# Reshaping an antibody against a molybdopterin synthase subunit

The target is the molybdopterin synthase sulfur carrier subunit from Carboxydothermus.

Target sequence: MSNISVQVKVDNFLLKNSLRLKACHEIVEVPELSSISTLLEIIGLNKDLISFVTVNGERKDLAYKLQENDVVAFYPYISGG

Starting antibody Fv, with heavy and light chains each numbered sequentially: VH: QVQLVQSGAEVKKPGSSVKVSCKASGGTFRNSIWSWVRQAPGQGLEWMGWIVPIFGLKNYAQKFQGRVIITADESSNTAYMELNSLKSEDTAVYYCAKSDFGPPSSYSYSPSPYSEIWGQGTMVTVSS VL: DIVLTQTPLSLPVSLGDQASISCRSSQSLLNKFGINRLHWYLQKPGQSPKLLIYKASNRASGVPDRFSGSGSGTDFTLKISRVEAEDLGVYFCSQSLSKGGRTFGAGTKLELK

Modelled complex:
């Protein structure tokens, strides 16, 4: 089995909107070659809720291919817009 | 209980191709990783590649890149491995294996036990 | 390429003995989250491999607690506290780091004296 591990960081709003996340900081195992878009599908989180994403503190698009040890932080849209 | 049943043994000539099937008796098809591993007589295990059907992801070992094609058919709950340009050193038992994937609940990937299911193996003999 | 070296290649035992099998990796298999990408399989004669231990120390579903895995980084050990007849066969370690796929050790044959 060829999985990699990434840490997913979300706020409480995104956590409540995820089908499979149990905590705001969670280690998630995904298949090798998975994109951030694939990660969203695996954790059951709608991409339309995501304003931007960072990997290891740097902004990335959803096509970015995840690497072992990546720390992926998802940020929701700011309310009122 | 989910089982993987592979197609029967084959005898092939050098230069030909073989396509081995691996059918699951149940379980999830799309949310799983299907892997192919071979074992030459009296030898160890050699990873060939895998497919994740729901995402269309595939990965092949460098040694087999260009000769192996791994596919999956959801309607029949079956994965396939095709090996082309067969040589005598391709004589081996070919195994499929299946595991499910999903987010873990903790650092140790959940207190729940992980399982991996293997097919019975398919002997492919490339004639002398 | 990650090379896994198993020792011993053959391990004769009597039933009820404790058994210990080593796997050494040419590269660290530990990620920064504390996860070792090292797994153990048993293959009985004429059968397909069966997963015993995943991520160095976790027993797979249906695996008895007499099997335990330990180690981290480059050095890993599989222990059987009391060998039973059904435990005989060839044990393989395997690594699953990304890039380059999986590799397997050459195997350790656990056999009766």
């Amino acid at each position: 089995m060829s999985n990699i591990s990434v840490q997913v960081k979300v706020d409480n709003f995104l956590l409540k909107n995820s089908l499979r996340l149990k905590a705001c900081h969670e280690i998630v195992e995904v298949p090798e070659l998975s994109s951030i878009s694939t990660l969203l599908e695996i954790i059951g989180l709608n991409k339309d809720l995501i304003s931007f994403v960072t990997v290891n503190g740097e902004r990335k698009d959803l096509a970015y291919k995840l690497q072992e040890n990546d720390v992926v932080a998802f940020y929701p849209y700011i309310s009122g817009g | 209980q989910v089982q993987l049943v592979q197609s029967g043994a084959e005898v092939k000539k050098p230069g030909s191709s073989v396509k081995v099937s691996c059918k699951a008796s149940g379980g999830t098809f799309r949310n799983s990783i299907w892997s192919w591993v071979r074992q030459a007589p009296g030898q160890g295990l050699e990873w060939m590649g895998w497919i994740v059907p729901i995402f269309g992801l595939k990965n092949y070992a460098q040694k087999f890149q260009g000769r192996v094609i791994i596919t999956a058919d959801e309607s029949s709950n079956t994965a396939y491995m095709e090996l082309n340009s067969l040589k005598s050193e391709d004589t081996a038992v070919y195994y499929c294996a299946k595991s499910d994937f999903g987010p873990p609940s903790s650092y140790s990937y959940s207190p729940s036990p992980y399982s991996e299911i293997w097919g019975q193996g398919t002997m492919v003999t490339v004639s002398s | 390429d990650i090379v896994l070296t198993q020792t011993p290649l053959s391990l004769p035992v009597s039933l009820g003995d404790q058994a210990s099998i080593s796997c050494r990796s040419s590269q660290s298999l530990l990620n920064k989250f504390g996860i070792n990408r090292l797994h153990w399989y048993l293959q009985k004669p004429g059968q397909s491999p069966k997963l015993l231990i995943y991520k160095a120390s976790n027993r797979a579903s249906g695996v008895p607690d007499r099997f335990s895995g330990s180690g981290s980084g480059t050095d890993f050990t599989l222990k059987i506290s009391r060998v039973e007849a059904e435990d005989l066969g060839v044990y393989f370690c395997s690594q699953s780091l990304s890039k380059g796929g999986r590799t397997f050790g050459a195997g350790t044959k656990l056999e009766l004296k």

All structures and binding effects here were computed, not measured.

## Round 1: isoleucine in place of heavy Leu57, methionine in place of light Asn31

Leu57 (CDR-H2) rested against target Leu33, and Asn31 (CDR-L1) hydrogen-bonded to target Glu68. For predicted binding, the pair was very harmful. No reliable pose emerged, though methionine could hardly have supplied asparagine's hydrogen bond. The starting antibody remained the working design, the best so far.

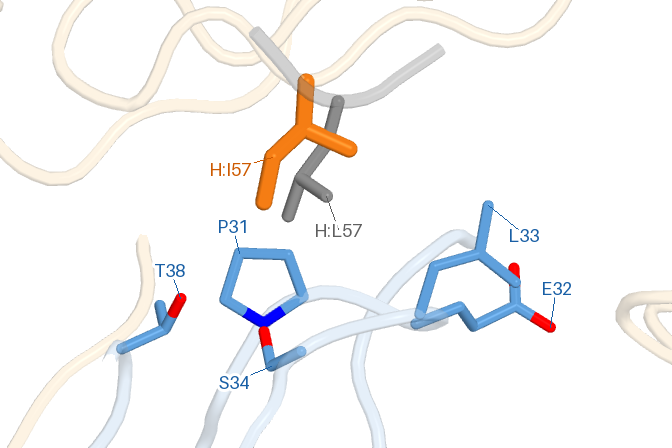
Isoleucine (orange) in place of heavy Leu57 (gray), near target Leu33 and Thr38 (blue). Each close-up shows one of several predicted models, with close polar atoms joined by dashes; some don't hold up in repeat predictions, and the text doesn't count them.

## Round 2: methionine in place of heavy Leu57, arginine in place of heavy Tyr114

Leu57 touched target Leu33, and Tyr114 (CDR-H3) touched target Met1. The variant behaved in the model much like the working design and was not kept. Methionine, also hydrophobic, preserved the Leu33 contact, while arginine only grazed target Met1 and Asn3.

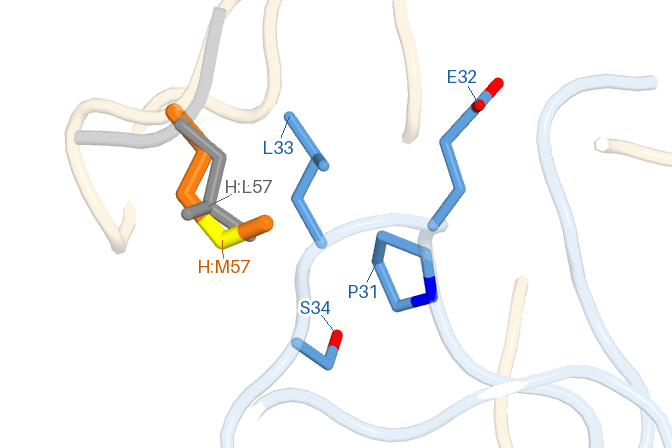
Methionine in place of heavy Leu57, near target Pro31 and Leu33.

## Round 3: arginine in place of heavy Ile54

Ile54 (CDR-H2) had no lasting target contact. As I read the prediction, this replacement was a gain for binding, and it entered the working design. Arginine formed a salt bridge with Glu41 on a target helix, apparently outweighing two losses: heavy Trp50's hydrogen bond to target Ser2 and heavy Pro104's contact with target Val28.

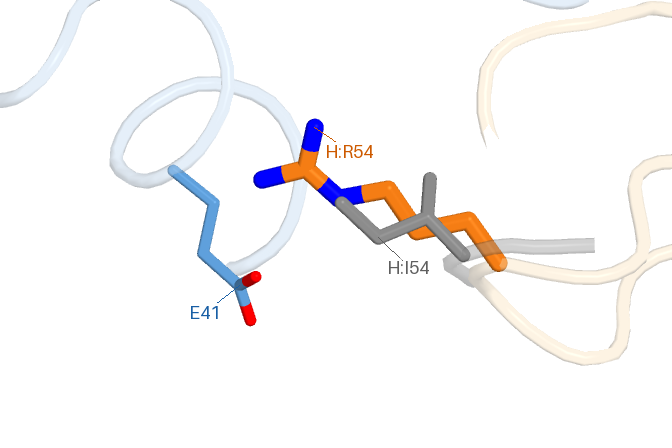
Arginine in place of heavy Ile54, with target Glu41.

## Round 4: aspartate in place of heavy Tyr114, isoleucine in place of light Phe33, lysine in place of light Gly101

Tyr114 touched target Met1, Phe33 (CDR-L1) covered target Ser5, Val6, Gln7, Ile27 and Asn69, and Gly101 (CDR-L3) had no steady partner. Under these replacements, predicted affinity fell sharply, and they were dropped. Aspartate lost Met1, lysine merely brushed target Glu32, and isoleucine retained only Ser5 and Ile27. Losing a broad ring over the target's strands probably contributed.

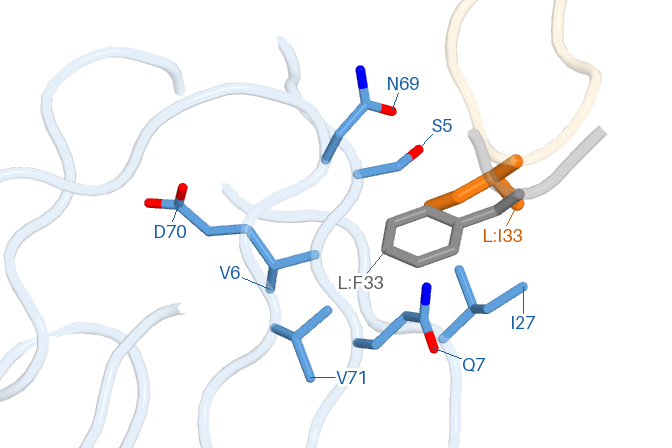
Isoleucine in place of light Phe33, near target Ser5, Gln7 and Ile27.

## Round 5: tryptophan in place of heavy Asn59, arginine in place of light Phe33

Asn59 (CDR-H2) lay against target Leu33, and Phe33 covered the strand patch around target Ser5. Computed affinity seemed far lower than the working design's, so neither replacement stayed. Without a dependable pose, tryptophan's bulk and arginine's charge were only suspects.

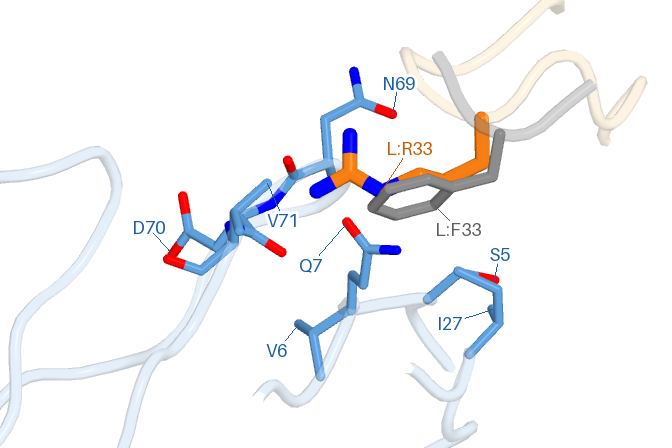
Arginine in place of light Phe33, laid onto the earlier pose near target Ser5 and Ile27.

## Round 6: tyrosine in place of heavy Pro103, serine in place of heavy Tyr107

In CDR-H3, Pro103 touched target Arg20, while Tyr107 grazed target Leu19. The prediction marked this as probably a neutral change, and it was set aside. Tyrosine skimmed target Arg20 and Ile42, and serine skimmed Leu19, suggesting that neither position bore much load.

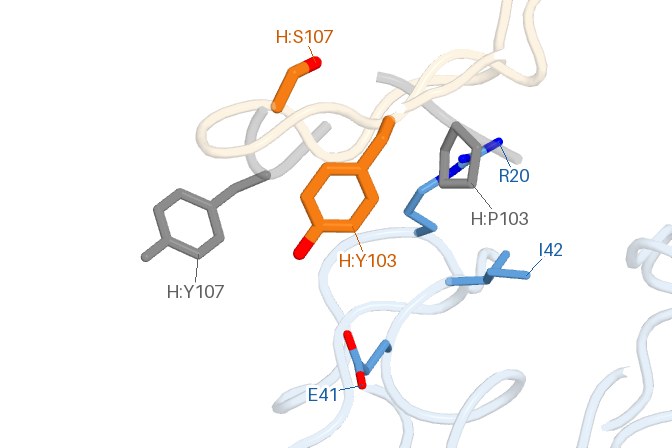
Tyrosine and serine in place of heavy Pro103 and Tyr107, with the old binder laid onto the new pose near target Arg20 and Ile42.

## Round 7: leucine in place of heavy Tyr107

Tyr107 still only grazed target Leu19. For predicted binding, the replacement was inconsequential and was not kept. Leucine brushed target Lys22 and Ala23, apparently trading one marginal contact for another.

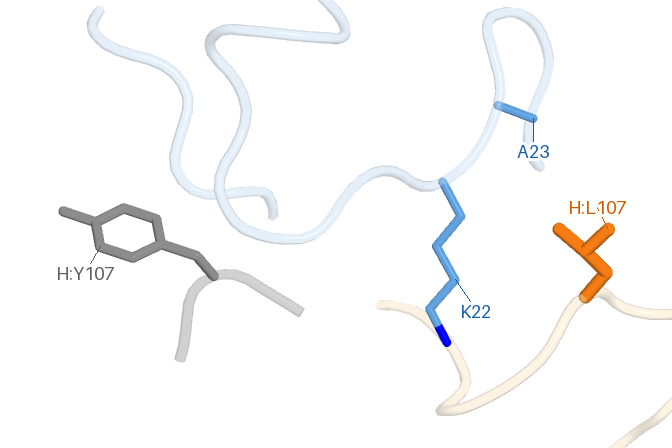
Leucine in place of heavy Tyr107, with the old binder laid onto the new pose near target Lys22 and Ala23.

## Round 8: tyrosine in place of heavy Pro104, tyrosine in place of light Arg37

Pro104 (CDR-H3) had no steady contact. Arg37 (CDR-L1) touched target Ile4, hydrogen-bonded to Ser5 and formed salt bridges with Glu29 and Glu68. The variant behaved as an improved binder in the model and became the working design.

Tyr37 hydrogen-bonded to target Ser5, including its backbone, and to Glu68, while light Leu51 and Tyr54 reached target Met1. Tyr104 found no steady partner. The new contacts may have outweighed the lost salt bridges, but neither replacement was tested alone.

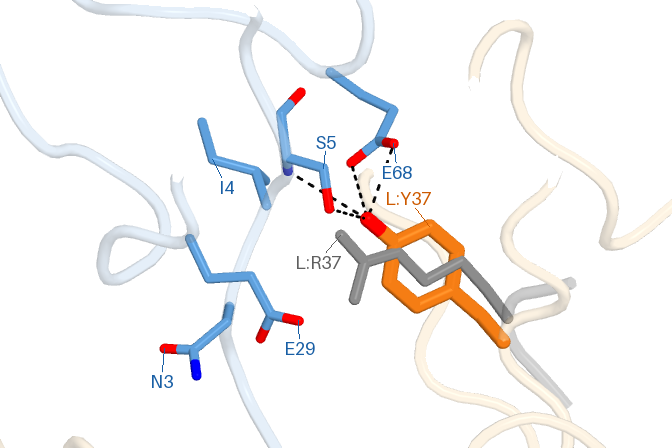
Tyrosine in place of light Arg37, near target Ser5, Glu29 and Glu68.

## Round 9: leucine in place of heavy Ile33, phenylalanine in place of heavy Ser35, leucine in place of heavy Gly102

Ile33 (CDR-H1) grazed target Ser2 and Asn3, while nearby Ser35 and Gly102 (CDR-H3) had no steady contacts. To my eye, the trio was a predicted gain, and it was carried forward. Heavy Leu33 settled against target Ser2, Phe35 brushed Met1, and Leu102 met Arg20. Heavy Phe101 also gained contact with target Ile42. Together, the hydrophobic side chains plausibly filled gaps.

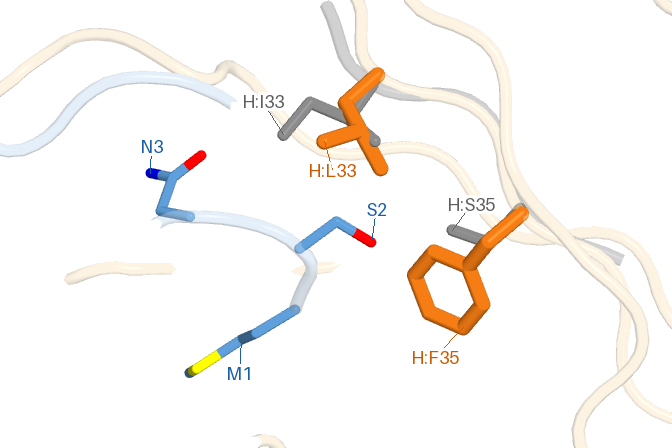
Leucine and phenylalanine in place of heavy Ile33 and Ser35, near target Met1, Ser2 and Asn3.

## Round 10: isoleucine in place of heavy Leu57, glutamate in place of light Arg102

Leu57 touched target Leu33. Arg102 (CDR-L3) hydrogen-bonded to the backbone of target Met1 and formed a salt bridge with Glu32. Under this pair, modelled affinity dropped steeply, and both were discarded. Isoleucine kept its contact, but glutamate lost both bonds. Charge reversal near Glu32 was the likelier cause, although isoleucine had also featured in round 1's loss.

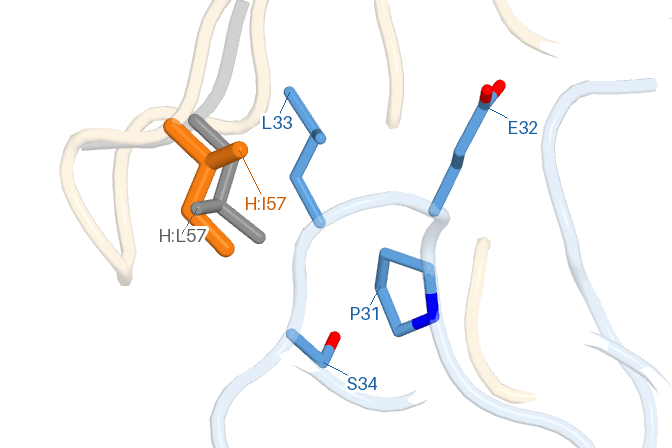
Isoleucine in place of heavy Leu57, near target Glu32 and Leu33.

## Round 11: asparagine in place of heavy Trp50, arginine in place of heavy Ser105, valine in place of light Asn31

Trp50 (CDR-H2) spanned target Ser2, Glu32 and Leu33. Ser105 (CDR-H3) hydrogen-bonded to target Glu26, and Asn31 to target Glu68. Predicted affinity appeared far lower, so the working design stood. Asparagine offered just a hydrogen bond to Ser2, arginine grazed target Ile27 through Glu29, and valine touched Glu68 without bonding. Any of these losses could have mattered.

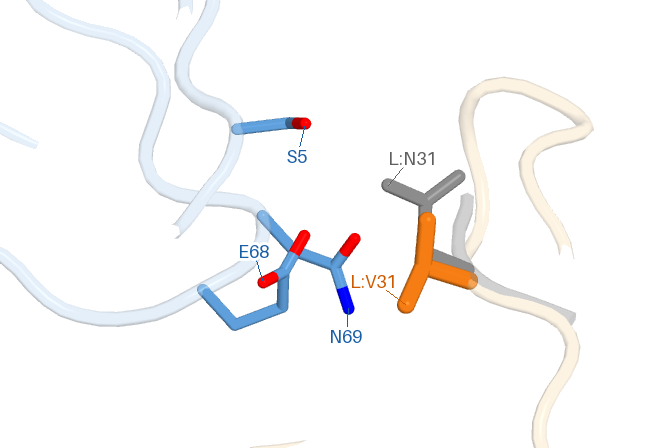
Valine in place of light Asn31, near target Glu68 and Asn69.

## Round 12: tyrosine in place of light Phe33, leucine in place of light Ile35

Phe33 covered its strand patch, and Ile35 (CDR-L1) grazed target Ser5 and Ile27. The prediction pointed to a probably worse binder, which was not kept. Tyrosine preserved the ring's contacts and added hydrogen bonds to the target backbone at Gln7, Asn69 and Asp70, while leucine brushed only Ser5. These contacts did not explain the decline.

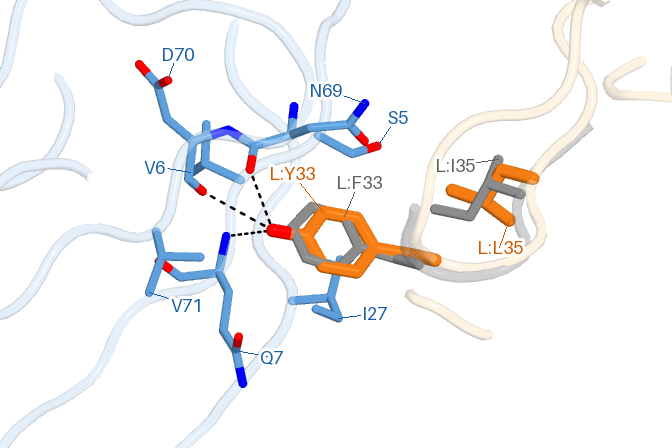
Tyrosine and leucine in place of light Phe33 and Ile35, near target Ser5, Gln7 and Asn69.

## Round 13: arginine in place of light Phe33, asparagine in place of light Lys55

Phe33 covered the same patch, and Lys55 (CDR-L2) formed a salt bridge with target Glu29. For computed binding, the pair was severely harmful and was dropped. No trustworthy pose emerged, but removing both the ring and the lysine's charge may have cost two anchors.

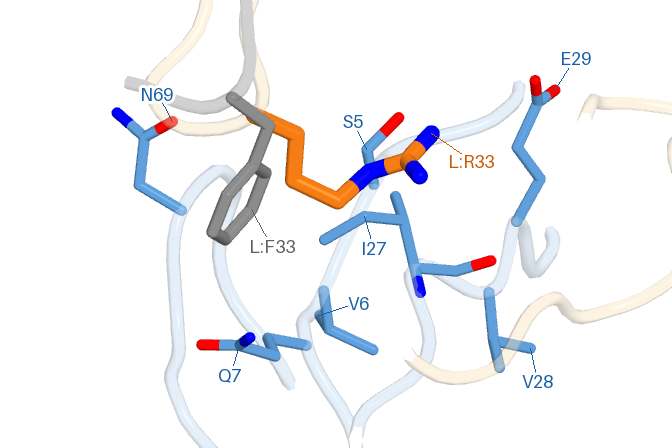
Arginine in place of light Phe33, laid onto the earlier pose near target Ser5, Ile27 and Glu29.

## Round 14: serine in place of heavy Pro103, leucine in place of heavy Tyr107

Pro103 now had no steady contact, while Tyr107 lay against target Ala23 and Glu26. The variant behaved as a better binder in the model and became the working design.

Serine found no partner, but Leu107 nestled against target Arg20, Val28 and Ile43, its backbone hydrogen-bonding to Arg20. Heavy Tyr104 gained hydrogen bonds to target Asn3 and Glu29, and heavy Phe101's backbone bonded to Asn3. Leucine alone had been neutral in round 7, so removing the rigid proline, or the intervening replacements, may have let CDR-H3 settle differently.

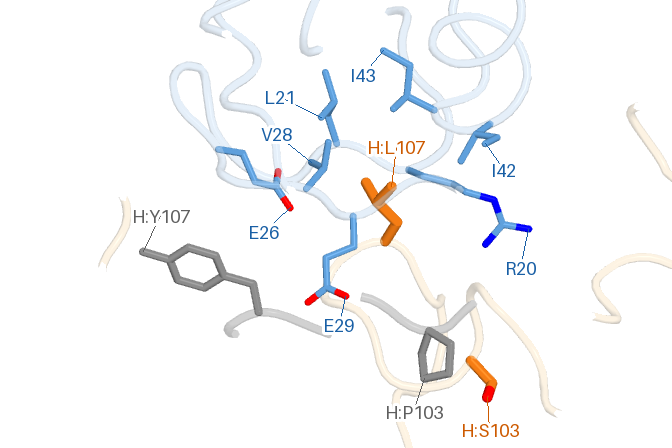
Serine and leucine in place of heavy Pro103 and Tyr107, with the old binder laid onto the new pose near target Arg20, Val28 and Ile43.

## Round 15: proline in place of heavy Tyr104, arginine in place of light Tyr37

These replacements reversed round 8. Tyr104 touched target Met1 and hydrogen-bonded to Asn3 and Glu29, while Tyr37 bonded to target Ser5 and Glu68. I read the reversal as a large predicted loss, and both tyrosines stayed. Arginine regained its salt bridges, but proline made no steady contact, and three CDR-H3 residues lost backbone hydrogen bonds to the target. Tyr104 may have been bracing that loop.

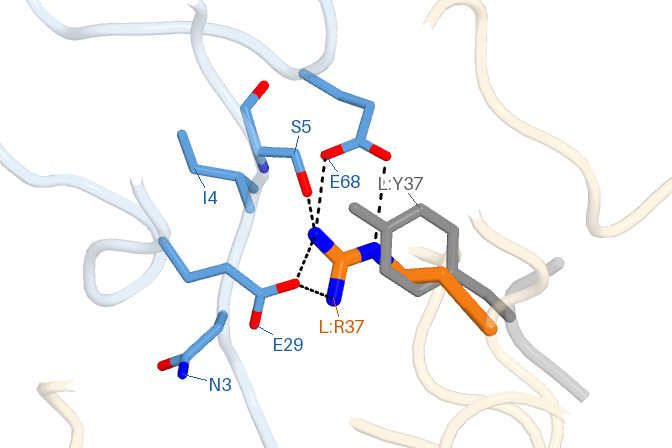
Arginine in place of light Tyr37, near target Ser5, Glu29 and Glu68.

## Round 16: arginine in place of heavy Phe55, phenylalanine in place of heavy Tyr104

Phe55 (CDR-H2) lay on the target helix at Thr38, Glu41 and Ile42, and Tyr104 bonded to target Asn3 and Glu29. Under this pair, predicted affinity moved far downward, and neither was kept. Arginine traded the ring's packing for a salt bridge with Glu41. Phe104, lacking the hydroxyl, held no steady contact, and heavy Leu102 and Tyr109 lost target Arg20. Either replacement could have been responsible.

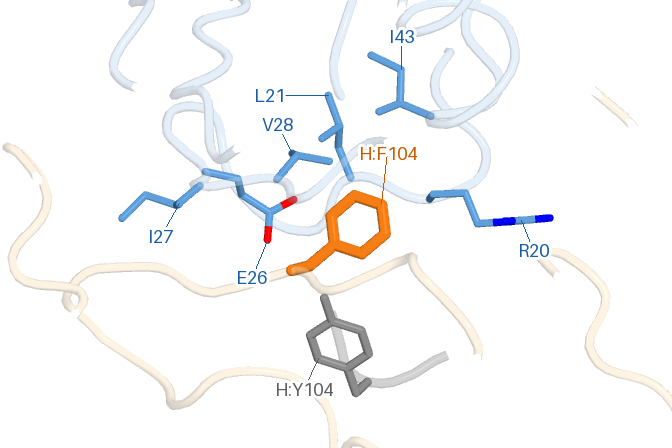
Phenylalanine in place of heavy Tyr104, with the old binder laid onto the new pose near target Arg20 and Val28.

## The final design and what this target wants

The best design came from round 14 and was predicted to bind far better than the starting antibody. It had acquired heavy Leu33, Phe35, Arg54, Leu102, Ser103, Tyr104 and Leu107, plus light Tyr37.

Final sequence: VH: QVQLVQSGAEVKKPGSSVKVSCKASGGTFRNSLWFWVRQAPGQGLEWMGWIVPRFGLKNYAQKFQGRVIITADESSNTAYMELNSLKSEDTAVYYCAKSDFLSYSSLSYSPSPYSEIWGQGTMVTVSS VL: DIVLTQTPLSLPVSLGDQASISCRSSQSLLNKFGINYLHWYLQKPGQSPKLLIYKASNRASGVPDRFSGSGSGTDFTLKISRVEAEDLGVYFCSQSLSKGGRTFGAGTKLELK

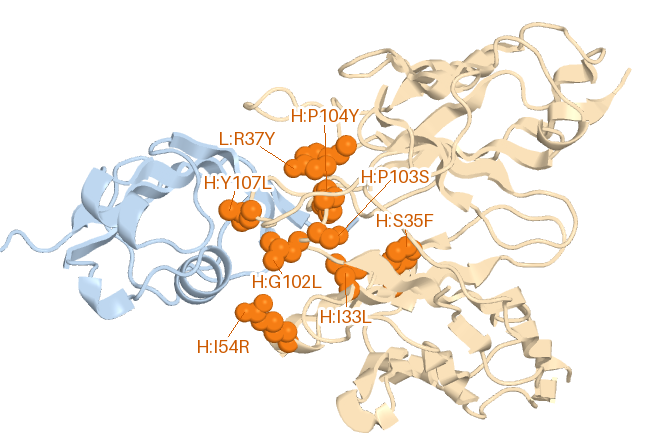
The final complex, with the target pale blue, the binder pale orange and changed side chains as orange spheres.

The predictions favored arginine at heavy 54 facing target Glu41, the only gain traced to a single replacement. Evidence from combined replacements favored aromatic rings on broad surfaces: light Phe33 on the target's strands, heavy Phe55 on its helix and heavy Trp50 across its Ser2, Glu32 and Leu33. It also favored hydrogen bonding from heavy Tyr104, light Tyr37 and light Asn31, and positive charge at light 55 and 102, opposite target Glu29 and Glu32. Leucines at heavy 102 and 107 suited the surface around target Arg20, the latter in a loop that also carried Ser103.

The predictions argued against shrinking or charging those rings, removing those hydrogen bonds, or putting an acid near target Glu32. An added salt bridge or hydrogen bond did not by itself guarantee better predicted binding.